The starting design is an 88-residue minibinder aimed at a SnoaL-like polyketide cyclase from Pseudomonadota. It lays a short strand alongside a strand of the target and rests two helices on the neighbouring sheet.

Target: MDRRHLLAGFSLAGLAAQALSSPAANAQEPSAGRQLIDKFAATLSAHDIEAFAALFADSYVNHQVSAAAPVPTSIPPKKASVGFFAARLKGLPDLRVTVEVELATNDMAAASFLYEGTHTATYLGVPATGRRLRFTSCDIFRIADGKFTEHWGMGDIAGVMAQLKG

Starting design: MKLEVYFNDDLSDEDREIIEEVLEKLSGGKFSLEEFLEFLKKRPLDRRMINKLFSLLLAFYMKEGISPEELMKAFKAFEEFFKEKEER

The predicted pose of the binder on its target:
């Protein structure tokens, strides 16, 4: 398919205005990638770590580059990622995750997420501060068989630490 | 391949115009990573908006078939961009 033909069918100006004014219509989108991105945010917002973990294939590979939170090499990547988010849910018991931008194909998905929560338990080694945290991530996933199999991304860990320290 | 683009939050008119400009430049095929980073520097954008714009760049890379190596380079450059912005 011609790339210009595909883009012409989904003009941002018209499509963006329509999509942004109708969140319920966006919740009914059929692509596997979009469904997984929506469930990523929804399962974390529901504090359902088991449902969250189920979104990831056992073969999951994480290519995230972060000096502040390097990827462990001693445990399976799925377990490492699930543990990372479990710690976030523990530190921020009122965590809400919003999908701000989502882009999906049959085998890839990209998203920006907004994380909001109150720091009421130890998180990243910092005892509860009572501070309201607000931070973002940008993520790309490969998808197979209705599950995330691979991830590239960047989270704002340095920004989170700055908010925790004041 | 089908690319679905959705924005799931309230956007100001100014933010929509910036997004449209970025998509127009990406569609024109002459918007390098370096030019994108310069575009961001010229505007008083908050981190949330910058993150959205970078997600659009990455989606366009996804559509064009960018290699995993080039994708990692883009993320590293973006991380460095934020370090410089926040340090100064």

Binder residues 4 to 8 form backbone hydrogen bonds with target Glu100, Glu102 and Ala104. The third and fourth helices cover a largely hydrophobic surface that includes target Leu103, Met108, Cys138, Ile140, Trp152 and Met154. All structures and outcomes here come from modelling, with no experimental test. Each trial mutates the binder's best version so far, called the parent sequence.

The first trial is Gly29→Trp + Lys63→Leu, in a loop and the third helix, where neither residue has a steady target contact. Predicted binding is stronger, and both mutations are kept. Leu63 lies against target Met108 in a shifted pose, while Trp29 finds no lasting partner. Extra hydrophobic contact is a plausible cause, though the mutations are not separated.

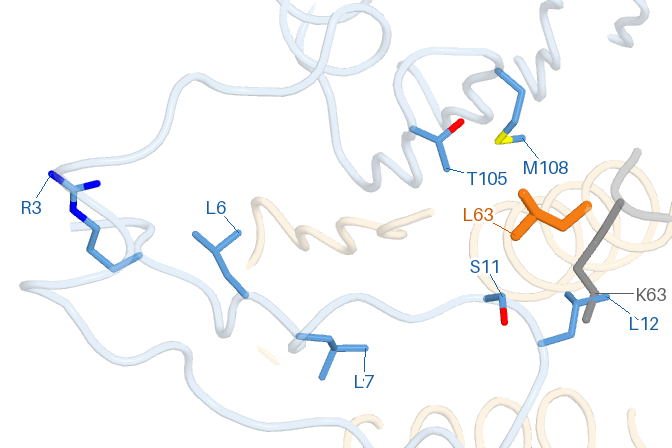
Lys63→Leu near target Met108 and Thr105, with the old side chain gray, the new one orange and target residues blue. These views use one predicted model apiece and draw its polar contacts as dashes; some don't hold up in repeat predictions, and the text doesn't count them.

Next comes Leu23→Phe + Phe82→Met + Glu86→Asp. Leu23 has no steady partner, Phe82 rests on target Met154, and Glu86 sits near target Asp156. The combination is predicted to be deleterious. Phe23 reaches target Phe10, but Met82 lets go of Met154, and Asp86 leaves two negative charges close together. Hydrogen bonds lost from binder Asn8 and Asn51 may contribute.

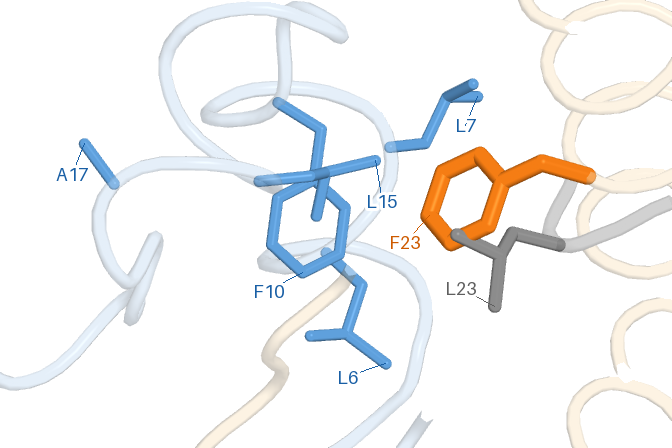
Leu23→Phe with target Phe10 and Leu15.

Val5→Thr + Tyr6→Phe + Leu23→Phe changes that free leucine and two strand residues. Val5 touches target Leu103, and Tyr6 pairs with target Glu102 through the backbone. Predicted binding is much weaker. Thr5 loses its contact, Phe6 only grazes the target strand, and Phe23 has no steady partner. A polar threonine suits Leu103 poorly, and the strand pairing appears to loosen.

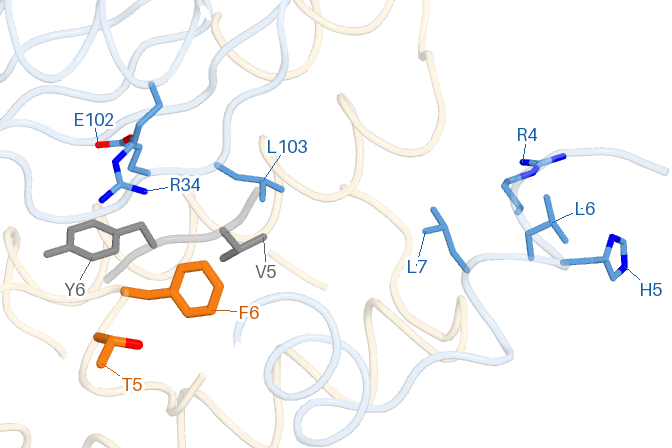
Val5→Thr + Tyr6→Phe with target Arg34, Glu102 and Leu103.

In Phe7→Arg + Leu23→Met + Phe75→Val, Leu23 again starts free, Phe7 touches target Val101, and Phe75 spans target Val65, Ile140, Trp152, Gly153 and Met154. This trial is predicted to be strongly deleterious. Arg7 leaves Val101, Met23 brushes target Ala19, and Val75 retains only Gly153 and Met154. Removing two rings from nonpolar sites probably leaves them underfilled.

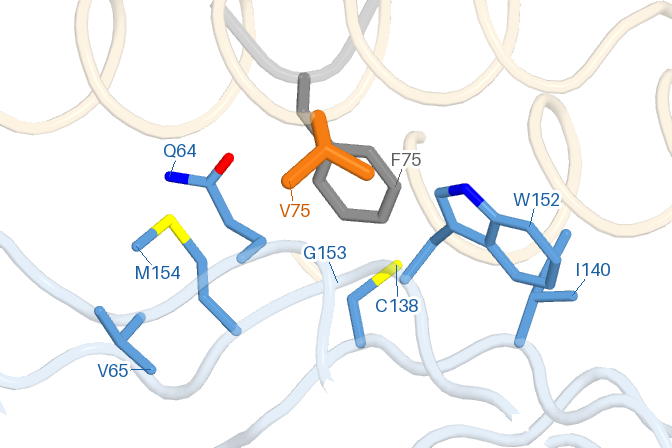
Phe75→Val with target Val65, Ile140, Trp152 and Met154.

Glu4→Ile + Tyr6→Val + Arg48→Lys involves three polar contact points. Glu4 hydrogen-bonds to target Ser31 and Ala104, Tyr6 pairs with target Glu102, and Arg48 forms a salt bridge with target Glu100. Predicted binding is far weaker. The model cannot place the binder reliably, so no new contacts can be described. Isoleucine's inability to form side-chain hydrogen bonds may be part of the cause.

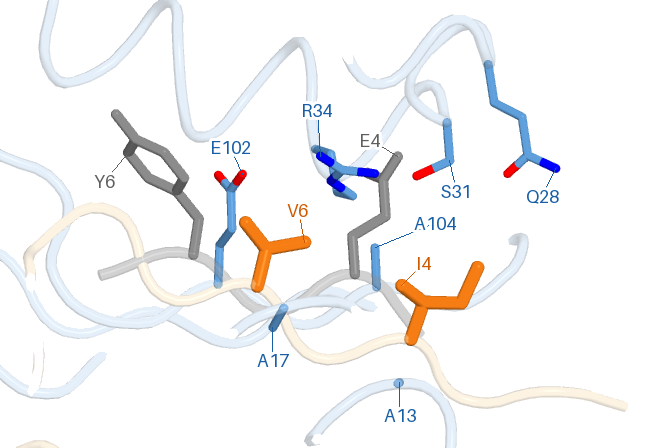
Glu4→Ile + Tyr6→Val with target Ser31, Arg34, Glu102 and Ala104.

Asp10→Glu + Arg16→Lys + Met72→Val alters two residues with little or no contact, plus a methionine lying against target Val65 and Trp152. The effect is predicted to be neutral, and the parent sequence stays. Glu10 is free, Lys16 meets target Leu20, and Val72 only skims target His63 and Trp152. Gains and losses may cancel.

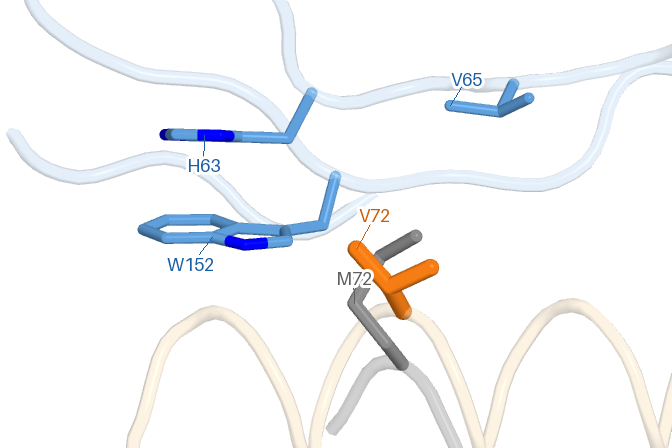
Met72→Val with target His63, Val65 and Trp152.

The next trial is Lys52→Ala + Glu64→Asn + Phe82→Thr. Lys52 lies against target Glu100 and Val101, Glu64 has no steady partner, and Phe82 touches target Met154. The set is predicted to be beneficial and joins the parent sequence. All three new residues make only faint contact, but the pose shifts, bringing binder Val5, Tyr6 and Arg16 to target Ala19, Val99 and Leu20, respectively. Smaller side chains may let the binder settle differently.

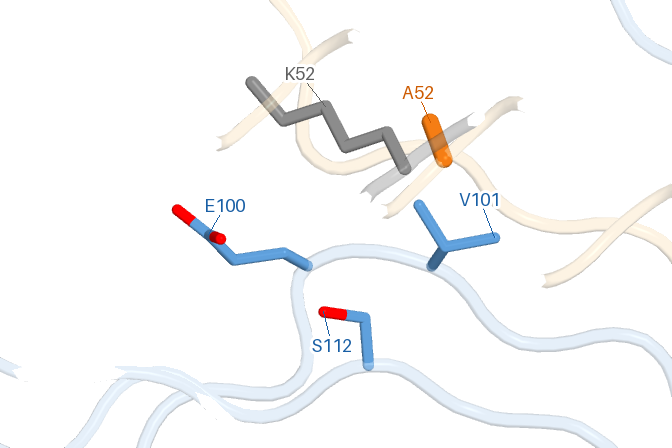
Lys52→Ala with target Glu100, Val101 and Ser112.

Phe7→Tyr + Phe54→Glu replaces one ring touching target Leu20 and Val101 and another touching target Cys138. Predicted binding becomes much weaker. Tyr7 keeps only Val101, and Glu54 leaves Cys138 and grazes target Met154. A charge on this nonpolar face is probably costly, although the added hydroxyl could share the blame.

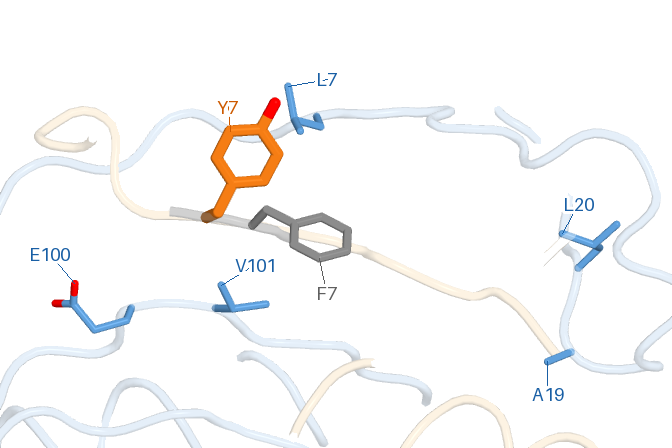
Phe7→Tyr with target Leu20 and Val101.

Leu11→Phe + Leu23→Tyr enlarges two leucines, the first brushing target Leu20 and the second now resting on target Leu12 and Ala16. Predicted binding is about the same, so neither is kept. Phe11 gains target Val101 while Tyr23 retains only slight contact with Leu12, apparently an even exchange.

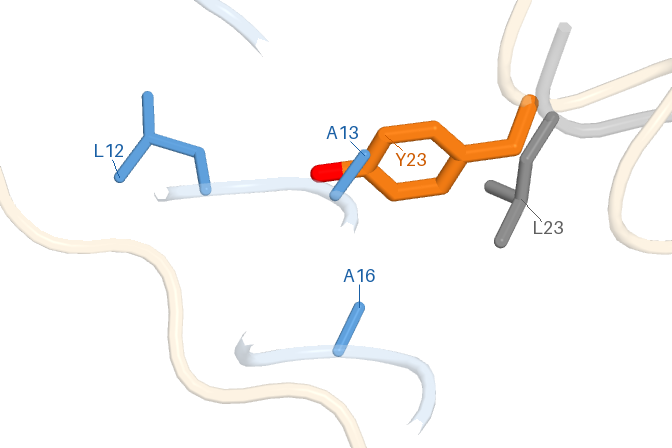
Leu23→Tyr with target Leu12 and Ala16.

In Glu20→Ser + Ser27→Glu + Leu71→Ile, the old residues touch target Leu20, Leu12 and Trp152, respectively. Predicted binding is stronger, and all three are carried forward. Ser20 has no steady contact, Glu27 grazes target Leu15, and Ile71 stays on Trp152. Binder Asn8 gains a hydrogen bond to target Glu100. Removing a charge beside Leu20 may help, but the contacts offer no clear explanation.

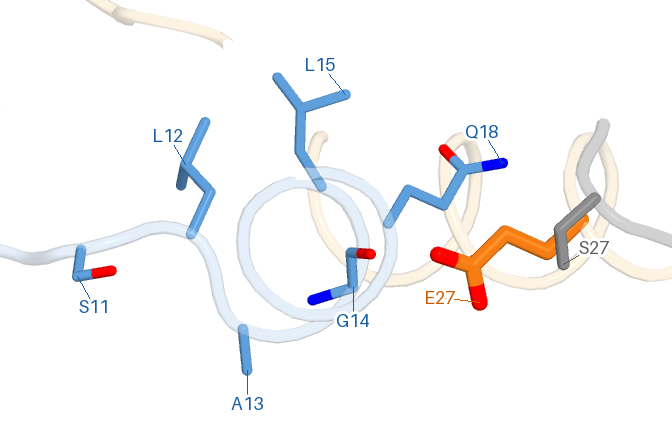
Ser27→Glu with target Leu12 and Leu15.

Leu3→Phe + Val5→Ile + Ser55→Ala follows. Leu3 covers target Leu103, Ala104 and Thr105, Val5 touches Leu103, and Ser55 sits lightly over the target sheet. The mutations are predicted to be deleterious. Ile5 adds target Phe10 and Ala55 remains in light contact, but Phe3 keeps only Leu103, and binder Glu4 loses its salt bridge to target Arg34. Bulkier neighbours may displace that glutamate.

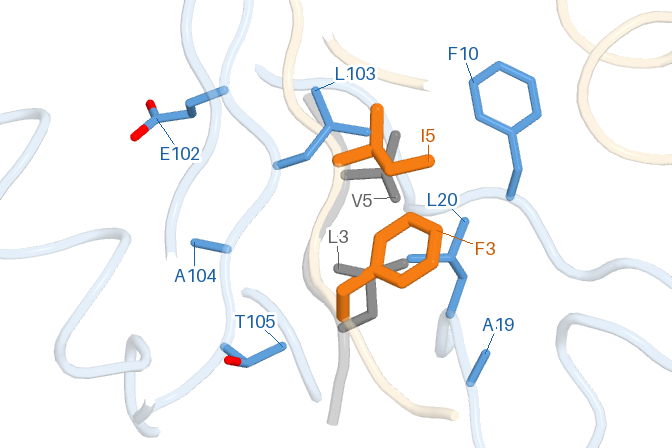
Leu3→Phe + Val5→Ile with target Phe10, Leu103, Ala104 and Thr105.

Lys2→Gln + Glu4→Val + Tyr6→Asp also concerns this segment. Lys2 makes only glancing contacts, Glu4 bonds to target Ser31, Arg34 and Ala104, and Tyr6 lies against target Val99 and Glu102. Predicted binding is far weaker. Gln2 meets target Gln18, and the strand slips by two residues, pairing Val4 with Glu102 and Asp6 with target Glu100. The original side chains probably help hold the strands in register.

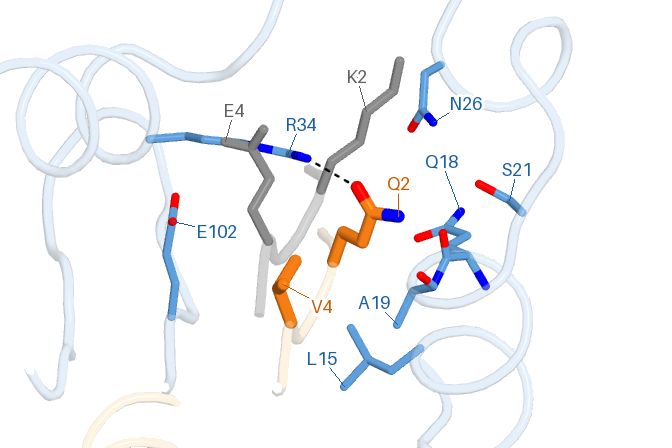
Lys2→Gln + Glu4→Val with target Gln18, Arg34 and Glu102, the old binder laid onto the new pose.

Glu4→Asn + Pro68→His + Phe78→Ser changes the same glutamate and two fourth-helix residues, which rest on target Trp152 and Met154, respectively. The result is predicted to be strongly deleterious. His68 touches target His63 and hydrogen-bonds to Trp152, and Ser78 still meets Met154, but Asn4 loses all of the glutamate's bonds. Asparagine is shorter and uncharged, so polarity alone may not suffice here.

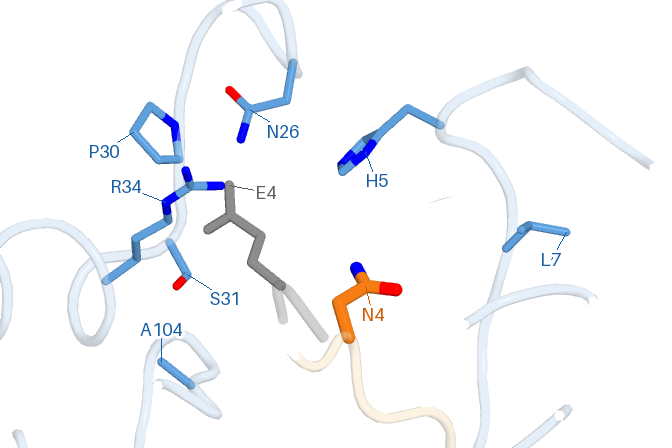
Glu4→Asn with target Ser31, Arg34 and Ala104.

In Glu27→Pro + Ile71→Val + Lys76→Leu, Ile71 lies against target Trp152, while the others brush target Leu15 and Val65. Predicted binding is weaker. Val71 keeps Trp152, Leu76 contacts Val65 more fully, and Pro27 grazes target Leu12. These contacts do not explain the decline, though proline may disturb the first helix.

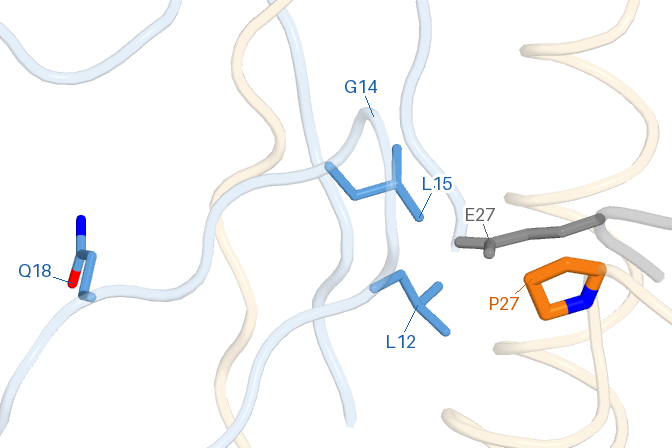
Glu27→Pro with target Leu12 and Leu15.

Tyr6→Ser + Asp9→Pro replaces the ring over target Val99 and Glu102, along with a loop residue that has no steady partner. The pair is predicted to be deleterious. Pro9 remains free. Ser6 preserves the backbone pairing and adds a hydrogen bond to Glu102, but this may not repay the lost ring contacts.

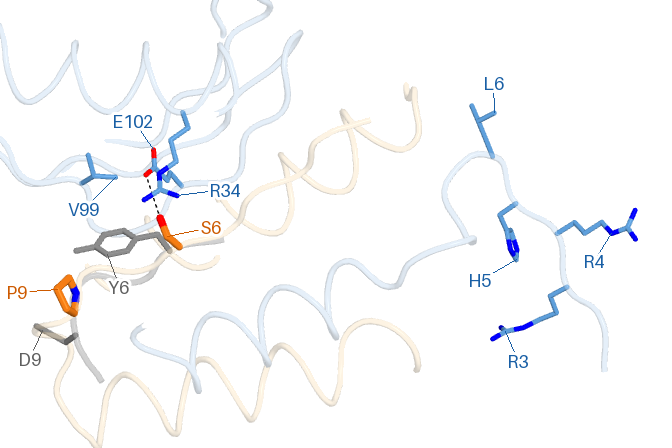
Tyr6→Ser + Asp9→Pro with target Val99 and Glu102.

Leu3→Phe + Tyr6→Ser combines mutations at the leucine covering target residues 103 to 105 and the tyrosine over target Val99 and Glu102. Predicted binding is much weaker. Phe3 again keeps only Leu103, and Ser6 again bonds to Glu102. As the pose shifts, binder Phe75 loses target Cys138 and Ile140, suggesting that changes around the strand can unseat the helices.

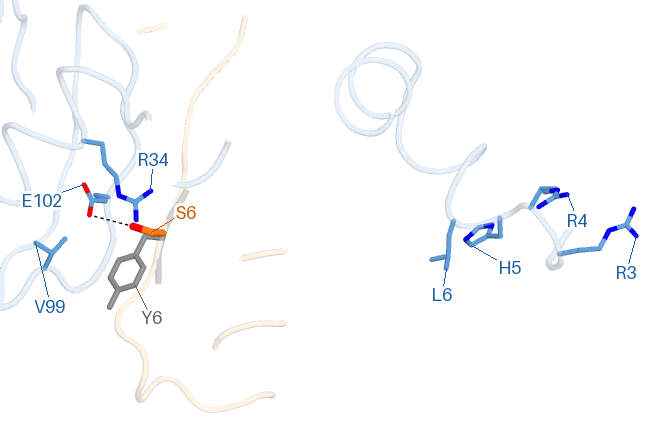
Tyr6→Ser with target Arg34, Val99 and Glu102.

The best design carries Glu20→Ser + Ser27→Glu + Gly29→Trp + Lys52→Ala + Lys63→Leu + Glu64→Asn + Leu71→Ile + Phe82→Thr. Its predicted binding is much stronger than that of the start, and its interface is modelled with confidence.

Final design: MKLEVYFNDDLSDEDREIISEVLEKLEGWKFSLEEFLEFLKKRPLDRRMINALFSLLLAFYMLNGISPEEIMKAFKAFEEFTKEKEER

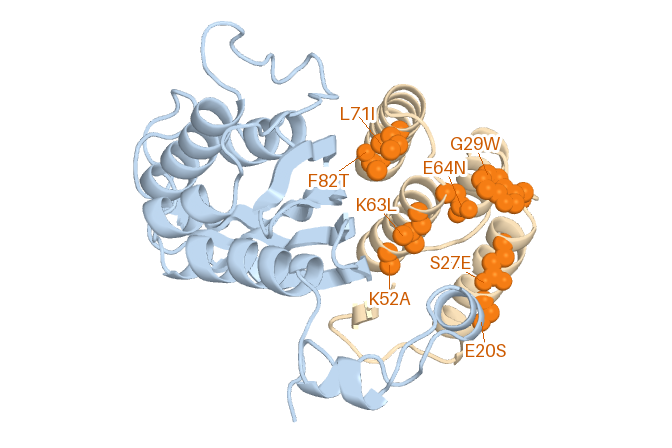
The final complex, with the target pale blue, the binder pale orange and the changed side chains as orange spheres.

For this target, the predictions favor a binder strand paired with target residues 100 to 104. Binder position 4 suits a glutamate that reaches target Ser31 and Arg34, and position 6 a tyrosine over target Val99 and Glu102. Binder Leu3, Val5 and Phe7 supply the nonpolar contacts around target Val101 and Leu103.

On the helices, the predictions favor phenylalanine at binder positions 54, 75 and 78, covering target Cys138, Ile140, Trp152 and Met154. Binder Met62, Leu63 and Ile71 extend this hydrophobic cover around target Met108 and Trp152, while Asn51 hydrogen-bonds to target Ser112 and Thr136. Positions 52 and 82 accept small residues.

The predictions argue against replacing binder Glu4 or Tyr6, enlarging Leu3, and shrinking or charging the phenylalanines at 7, 54, 75 and 78. Because mutations always came in groups, these preferences are inferences, best supported at positions 4 and 6, where every replacement accompanied weaker predicted binding.